A phenylalanine stands out, with a neighbouring tyrosine, from the alanine-rich helical site on the target, a Dabb family protein from Alphaproteobacteria.

Target sequence: MSFRHITLVRFKPELTEAERLAYATAVIALHRDKGREVAAAPNVGSGPNHYDFAATVDFPDEAAFRAYIASPEHKAYVENFGKPMVDQLAVIQQII

Starting minibinder, 86 residues: GEEETRRRVVEMFEKILSAVRRGASDDEIRRMLLEMFMYGRKESGFSAAEVLQTVYDNFRLSHSEVIIVGKLGARAEREMRRLEAS

Backbone model:
């Protein structure tokens, strides 16, 4: 049983390819450094309602997810990547 | 060719990573990243993103190191585009 957190991101229109890559790399490094299973990649689909990027992270349970949300690592990620780069964000959590 | 360019990019980034770990100034790191991006552009037509992909493929950077490289890389990329436009 895993607690899966999925984030869909639309980037601010002025972001460069290098900035988008930095976002993806940072979210992977953040979770990898804590031993979590993470998959993150840009959108390859088309259409007016598509997001630009998705990240999927598996936590052992909801308590671990809540600890992450409250963590200094998460706060740093939000300040350095989320706020300056993200235009729209959608999230879901699943038990799998 | 492209393989030789990637090898040289790795060599250039070794120096950049050393500077990051020494606590070099943002301006110094940005200038080194710019030089690396311009090299990749000149030698093989690589975008800044393609150069950084080579870096991320060949180095295991901590989250804090990705923050520094990503932010200063974005500044260097914008500077390179300005230089190419003039």

Every structure and binding outcome here comes from computation, not experiment. The binder meets the target through its third and fourth helices and the loop between them. Each step makes one or more replacements in the parent, the best design so far.

## Step 1: Leu52, Leu61, Ala74 and Arg81

With isoleucine in place of Leu52, phenylalanine in place of Leu61, glutamate in place of Ala74 and phenylalanine in place of Arg81, computed binding goes down sharply. In the parent, the last three positions contact target Arg32, Glu19 and Thr16, respectively. The variant has no reliable docked structure, and no single replacement can be blamed.

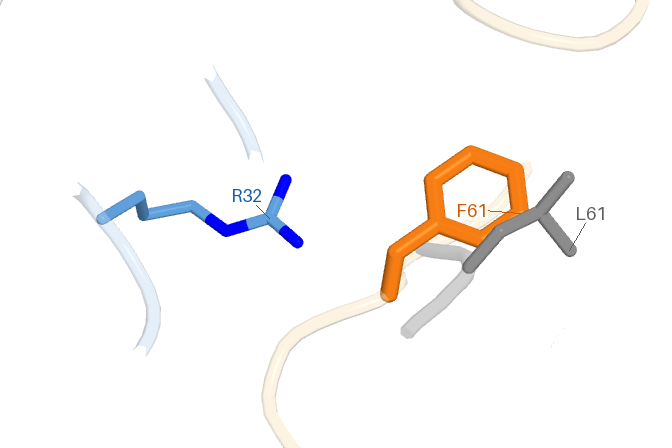
Phenylalanine (orange) in place of Leu61 (gray) is overlaid on the parent's pose near target Arg32 (blue). Throughout, dashed lines are the polar contacts of just the one model drawn; the text goes by what most predictions agree on, which may be fewer bonds.

## Step 2: Leu61

Threonine in place of Leu61 lowers predicted affinity. This loop leucine hydrogen-bonds to target Arg32 through backbone atoms, an interaction threonine could in principle keep. With the variant's placement uncertain, the contacts do not explain the loss.

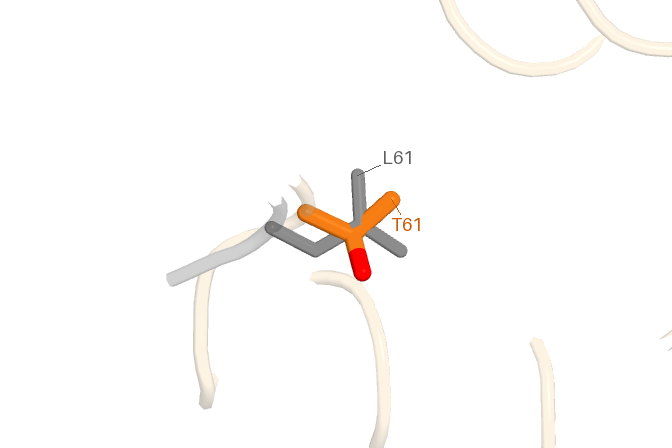
Threonine takes the place of Leu61, with no target residue near enough to draw.

## Step 3: Glu77

Histidine in place of Glu77 is expected to reduce affinity greatly. The glutamate, on helix 4, rests against target Thr16 and hydrogen-bonds to it. Histidine may not reproduce that bond, although the new complex is too uncertain to tell.

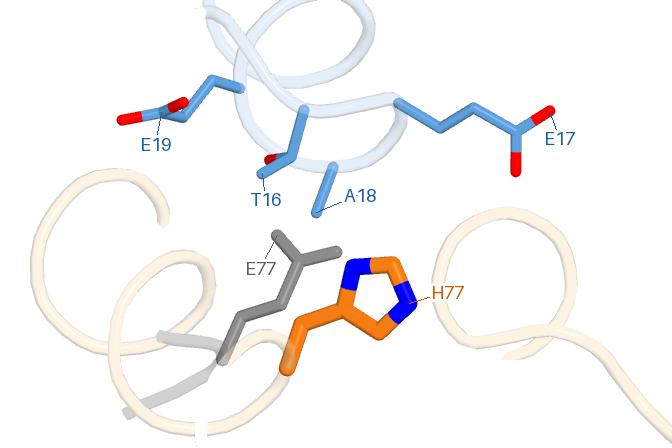
Histidine in place of Glu77 is shown with target Thr16 through Glu19.

## Step 4: Ala48

With arginine in place of Ala48, predicted affinity is lower. The helix 3 alanine only grazes target Ala18, and the variant docks unreliably. A long, charged side chain may be hard to accommodate here.

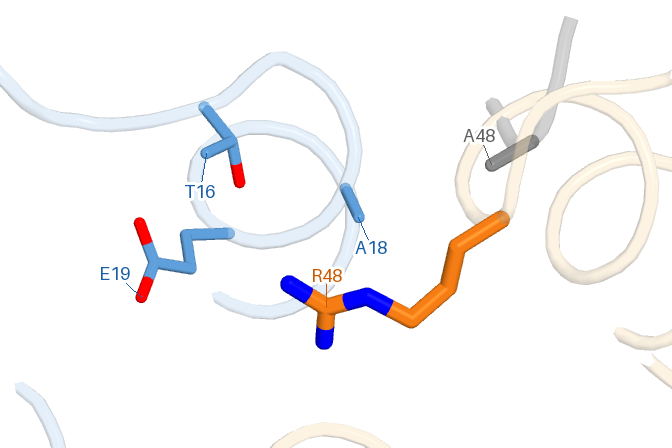
Arginine in place of Ala48 appears with target Thr16, Ala18 and Glu19.

## Step 5: Val66

Glutamate in place of Val66 sends computed binding far down. The valine on helix 4 lies against target Thr25 and Ala26. No dependable complex emerges, plausibly because a carboxylate would be buried there without a countercharge.

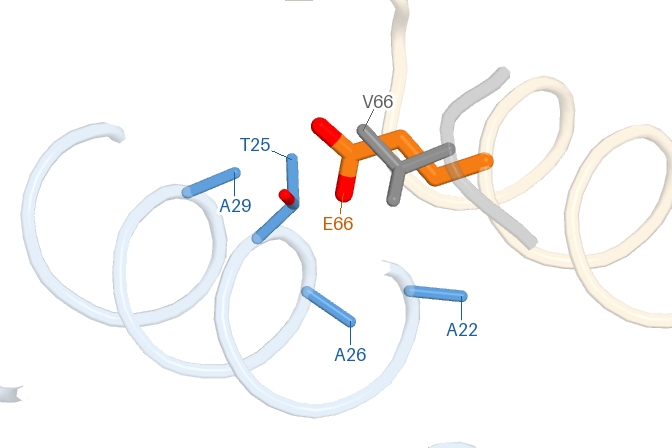
Glutamate in place of Val66 is shown with target Ala22, Thr25, Ala26 and Ala29.

## Step 6: Leu52, Arg60, Ala74 and Glu77

This step puts isoleucine in place of Leu52, glutamine in place of Arg60, leucine in place of Ala74 and arginine in place of Glu77. Predicted affinity is much lower. Removing the positive charge near target Arg32 looks helpful, but the glutamate that bonds to target Thr16 goes too. The binding mode is uncertain, and the effects cannot be separated.

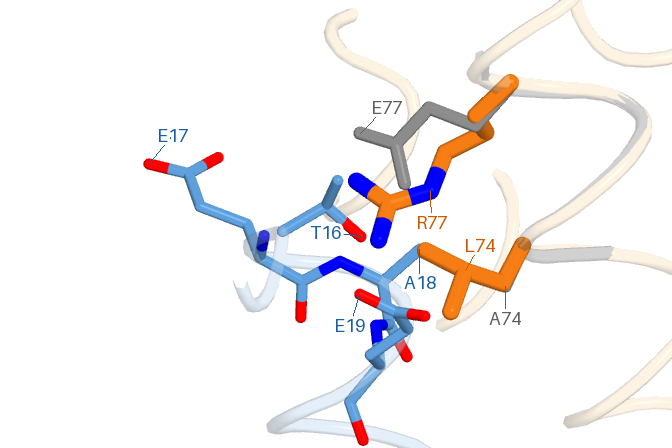
Arginine in place of Glu77 and leucine in place of Ala74 are overlaid on the parent's pose near target Thr16 through Glu19.

## Step 7: Gly70

Alanine in place of Gly70 is expected to enhance affinity greatly, and the variant becomes the parent. Glycine just brushes target Ala22, while alanine also lightly reaches target Phe81. Binder His63 gains contact with target Ala29 and Phe81, although binder Ala74 and Glu77 lose their hold on target Glu19 and Thr16. Alanine favors helices more than glycine does, so it may steady helix 4 and adjust its seating.

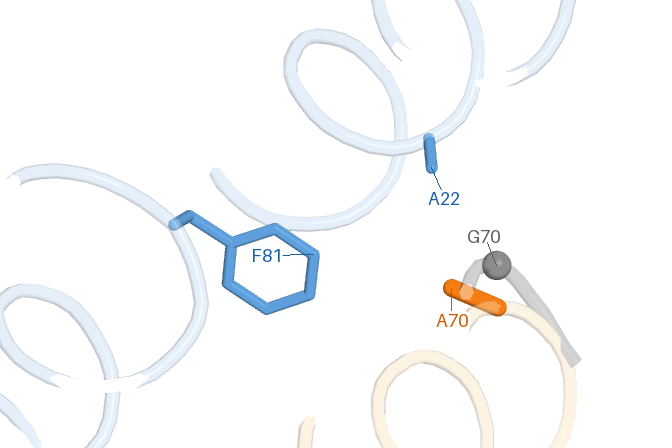
Alanine in place of Gly70 appears with target Ala22 and Phe81.

## Step 8: His63

With phenylalanine in place of His63, computed binding goes up, and the replacement is kept. At the start of helix 4, histidine sits among target Ala26, Ala29, Leu30, Tyr77 and Phe81. Phenylalanine retains these neighbours and a backbone hydrogen bond with target Asp33, and adds target Ala76. Better nonpolar burial seems to outweigh the lost hydrogen bond to the backbone of target Ala26.

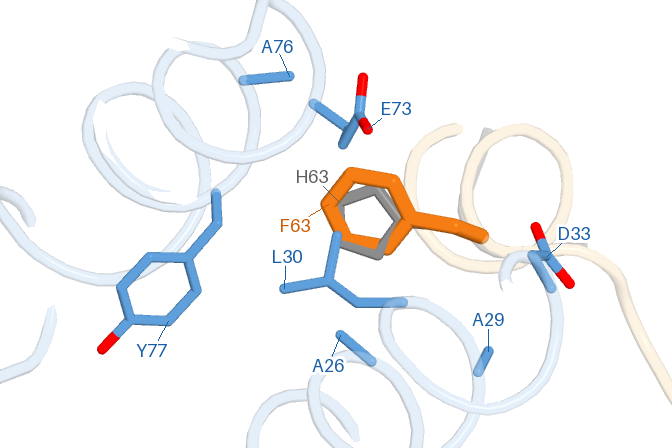
Phenylalanine in place of His63 is shown among target Ala26, Ala29, Leu30, Asp33, Ala76 and Tyr77.

## Step 9: Ala49, Gln53, Phe63 and Ile67

Lysine in place of Ala49, leucine in place of both Gln53 and Ile67, and methionine in place of Phe63 give much lower predicted affinity. The lysine adds a salt bridge to target Glu17, and both leucines keep their predecessors' partners. Methionine loses target Ala29 and the bond to target Asp33, making the missing ring a plausible but unisolated cause.

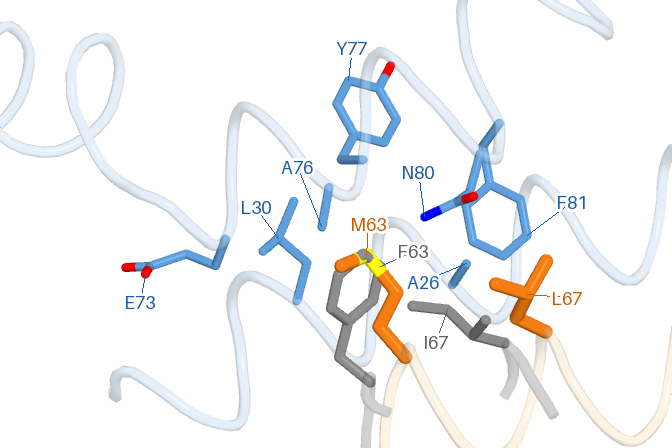
Methionine in place of Phe63 and leucine in place of Ile67 appear with target Ala26, Leu30, Tyr77, Asn80 and Phe81.

## Step 10: Leu52, Gln53, Tyr56 and Ala70

The binder takes tyrosine in place of Leu52, glutamate in place of Gln53, proline in place of Tyr56 and leucine in place of Ala70. Computed binding goes down steeply. The parent's Gln53 and Tyr56 cover target Leu21, whereas the variant cannot be placed with confidence. Proline may disrupt helix 3, though any of the replacements could contribute.

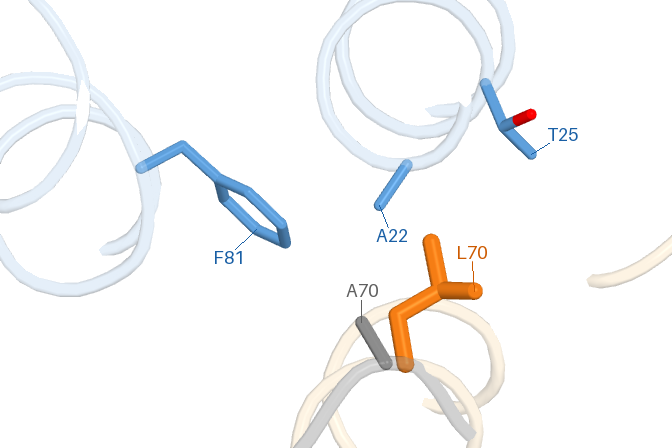
Leucine in place of Ala70 is shown with target Ala22, Thr25 and Phe81.

## Step 11: Lys42, Tyr56, Arg60 and Glu65

With arginine in place of Lys42, phenylalanine in place of Tyr56, proline in place of Arg60 and aspartate in place of Glu65, predicted affinity is higher. All four are carried forward.

The new phenylalanine keeps target Leu21 and Thr25 and adds target Ala22, while the loop proline removes a positive charge that skirted target Arg32. Binder positions 42 and 65 make no lasting contact before or after. Binder Ala70 settles onto target Phe81, and binder Ala74 and Glu77 regain target Glu19 and Thr16. The gain can be credited only to the set.

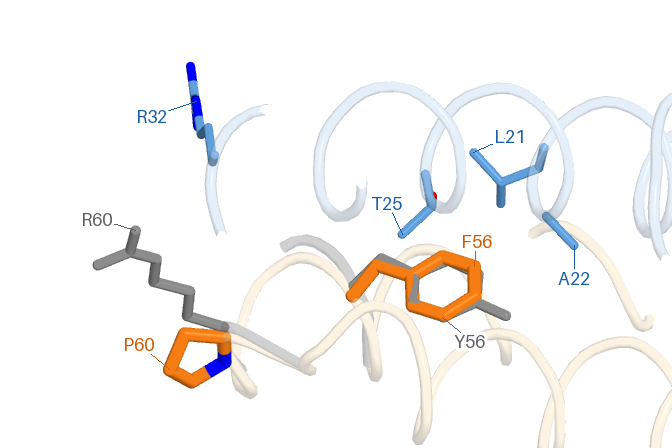
Phenylalanine in place of Tyr56 and proline in place of Arg60 appear with target Leu21, Ala22, Thr25 and Arg32.

## Step 12: Leu52

Arginine in place of Leu52 is expected to reduce affinity severely. The helix 3 leucine only skims target Ala18 and Leu21. Arginine presses on that alanine, but the binder loses contacts elsewhere with target Ala22 and Glu19, along with the hydrogen bond to target Thr16. The longer side chain may push the helices out of position.

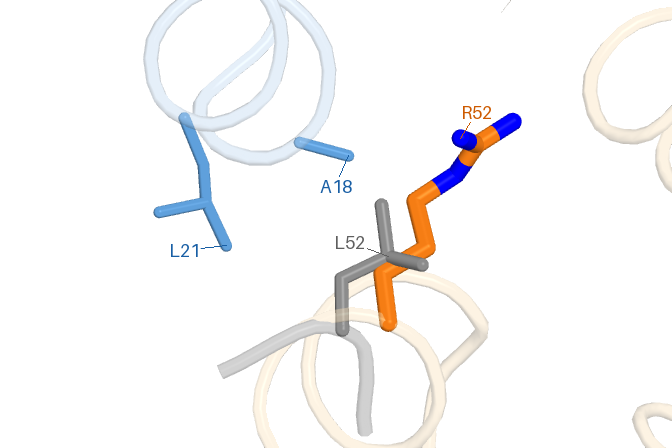
Arginine in place of Leu52 is shown with target Ala18 and Leu21.

## Step 13: Phe63

Valine in place of Phe63 makes predicted affinity far lower. Of the ring's target partners, only Ala29 and Leu30 remain. Valine appears too short to span both target helices, consistent with a preference for a ring here.

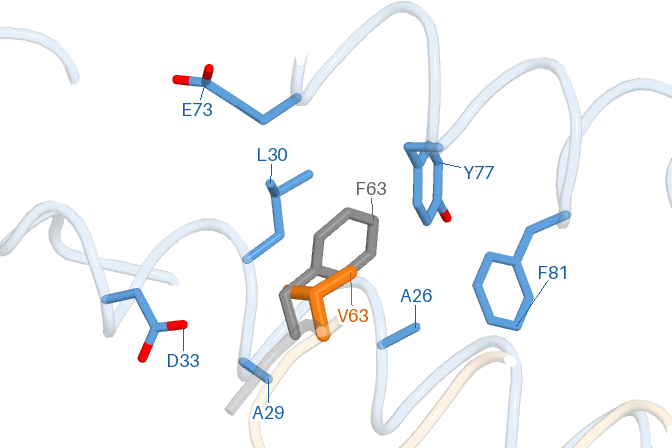
Valine in place of Phe63 appears with target Ala26, Ala29, Leu30, Asp33, Tyr77 and Phe81.

## Step 14: Ile67

With histidine in place of Ile67, computed binding goes down. Both side chains reach from helix 4 to target Asn80 and Phe81, so the partners alone do not explain the loss. A polar ring may fit them less well, and binder Glu77 now approaches the like-charged target Glu19.

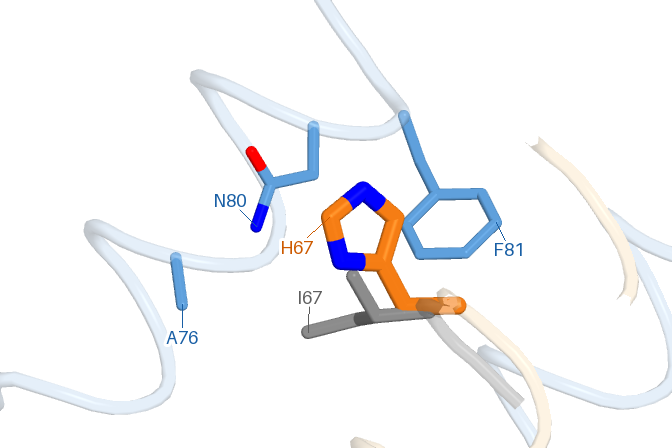
Histidine in place of Ile67 is shown with target Ala76, Asn80 and Phe81.

## Step 15: Ser62

Asparagine in place of Ser62 leaves predicted affinity essentially unchanged, and the parent keeps serine. Either loop residue makes only glancing contact with target Ala29 and Asp33.

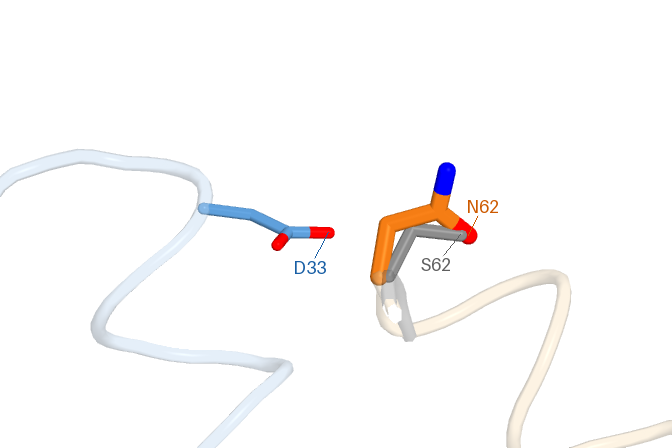
Asparagine in place of Ser62 appears with target Asp33.

## Step 16: Ala48, Phe56, Ala70 and Glu77

Phenylalanine in place of both Ala48 and Ala70, leucine in place of Phe56 and threonine in place of Glu77 are together expected to reduce affinity greatly. The new rings add contacts, including target Ala18 and Met85, but the leucine misses target Ala22 and the threonine loses target Thr16. Added bulk does not seem to offset these losses, though no replacement is isolated.

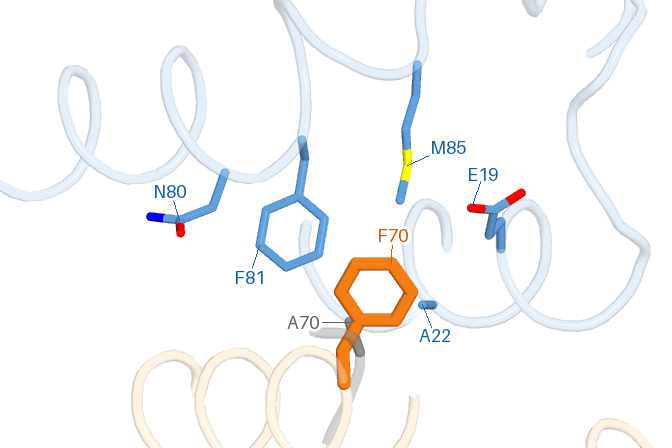
Phenylalanine in place of Ala70 is shown with target Glu19, Ala22, Asn80, Phe81 and Met85.

## Step 17: Ala74

Glutamate in place of Ala74 lowers predicted affinity. This helix 4 position still lies against target Glu19, but now brings a negative charge beside it, so repulsion is the likely cause.

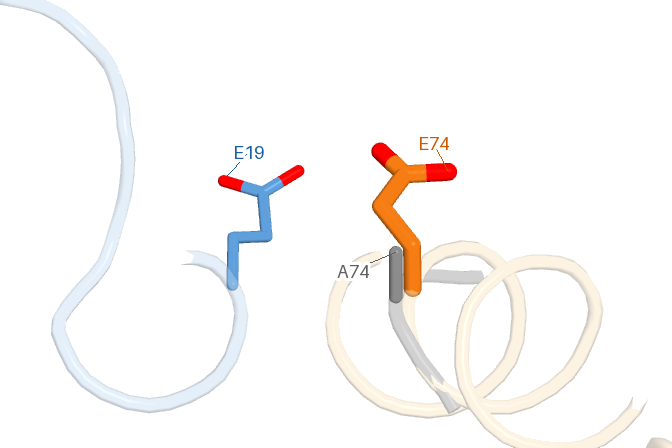
Glutamate in place of Ala74 appears with target Glu19.

## What the target wants

The best design is the product of step 11, with far higher predicted affinity than the start. It carries Arg42, Phe56, Pro60, Phe63, Asp65 and Ala70.

Final sequence: GEEETRRRVVEMFEKILSAVRRGASDDEIRRMLLEMFMYGRRESGFSAAEVLQTVFDNFPLSFSDVIIVAKLGARAEREMRRLEAS

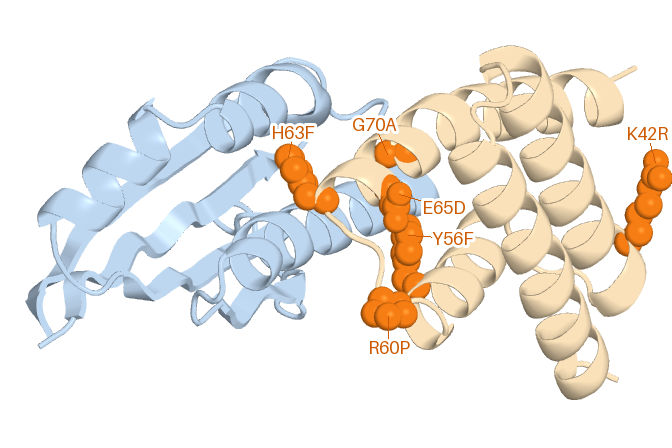
The final complex shows the target in pale blue, the binder in pale orange and the replaced side chains as orange spheres.

The predictions favor a closely fitted, nonpolar face on binder helix 4. Position 63 does best with phenylalanine, which spans the target's helices from Ala26, Ala29 and Leu30 to Ala76, Tyr77 and Phe81. Branched hydrophobic side chains at 66 and 67 and a small alanine at 70 continue that face. On helix 3, binder Phe56 covers target Leu21, Ala22 and Thr25, supported by binder Ala49 and Gln53, though its individual benefit is untested. At the edge, the predictions favor alanine at 74 opposite target Glu19 and a hydrogen-bonding glutamate at 77 opposite target Thr16.

They disfavor glutamate at binder positions 66 and 74, arginine at 48 and 52, histidine at 67 and 77, threonine at 61 and a short side chain at 63.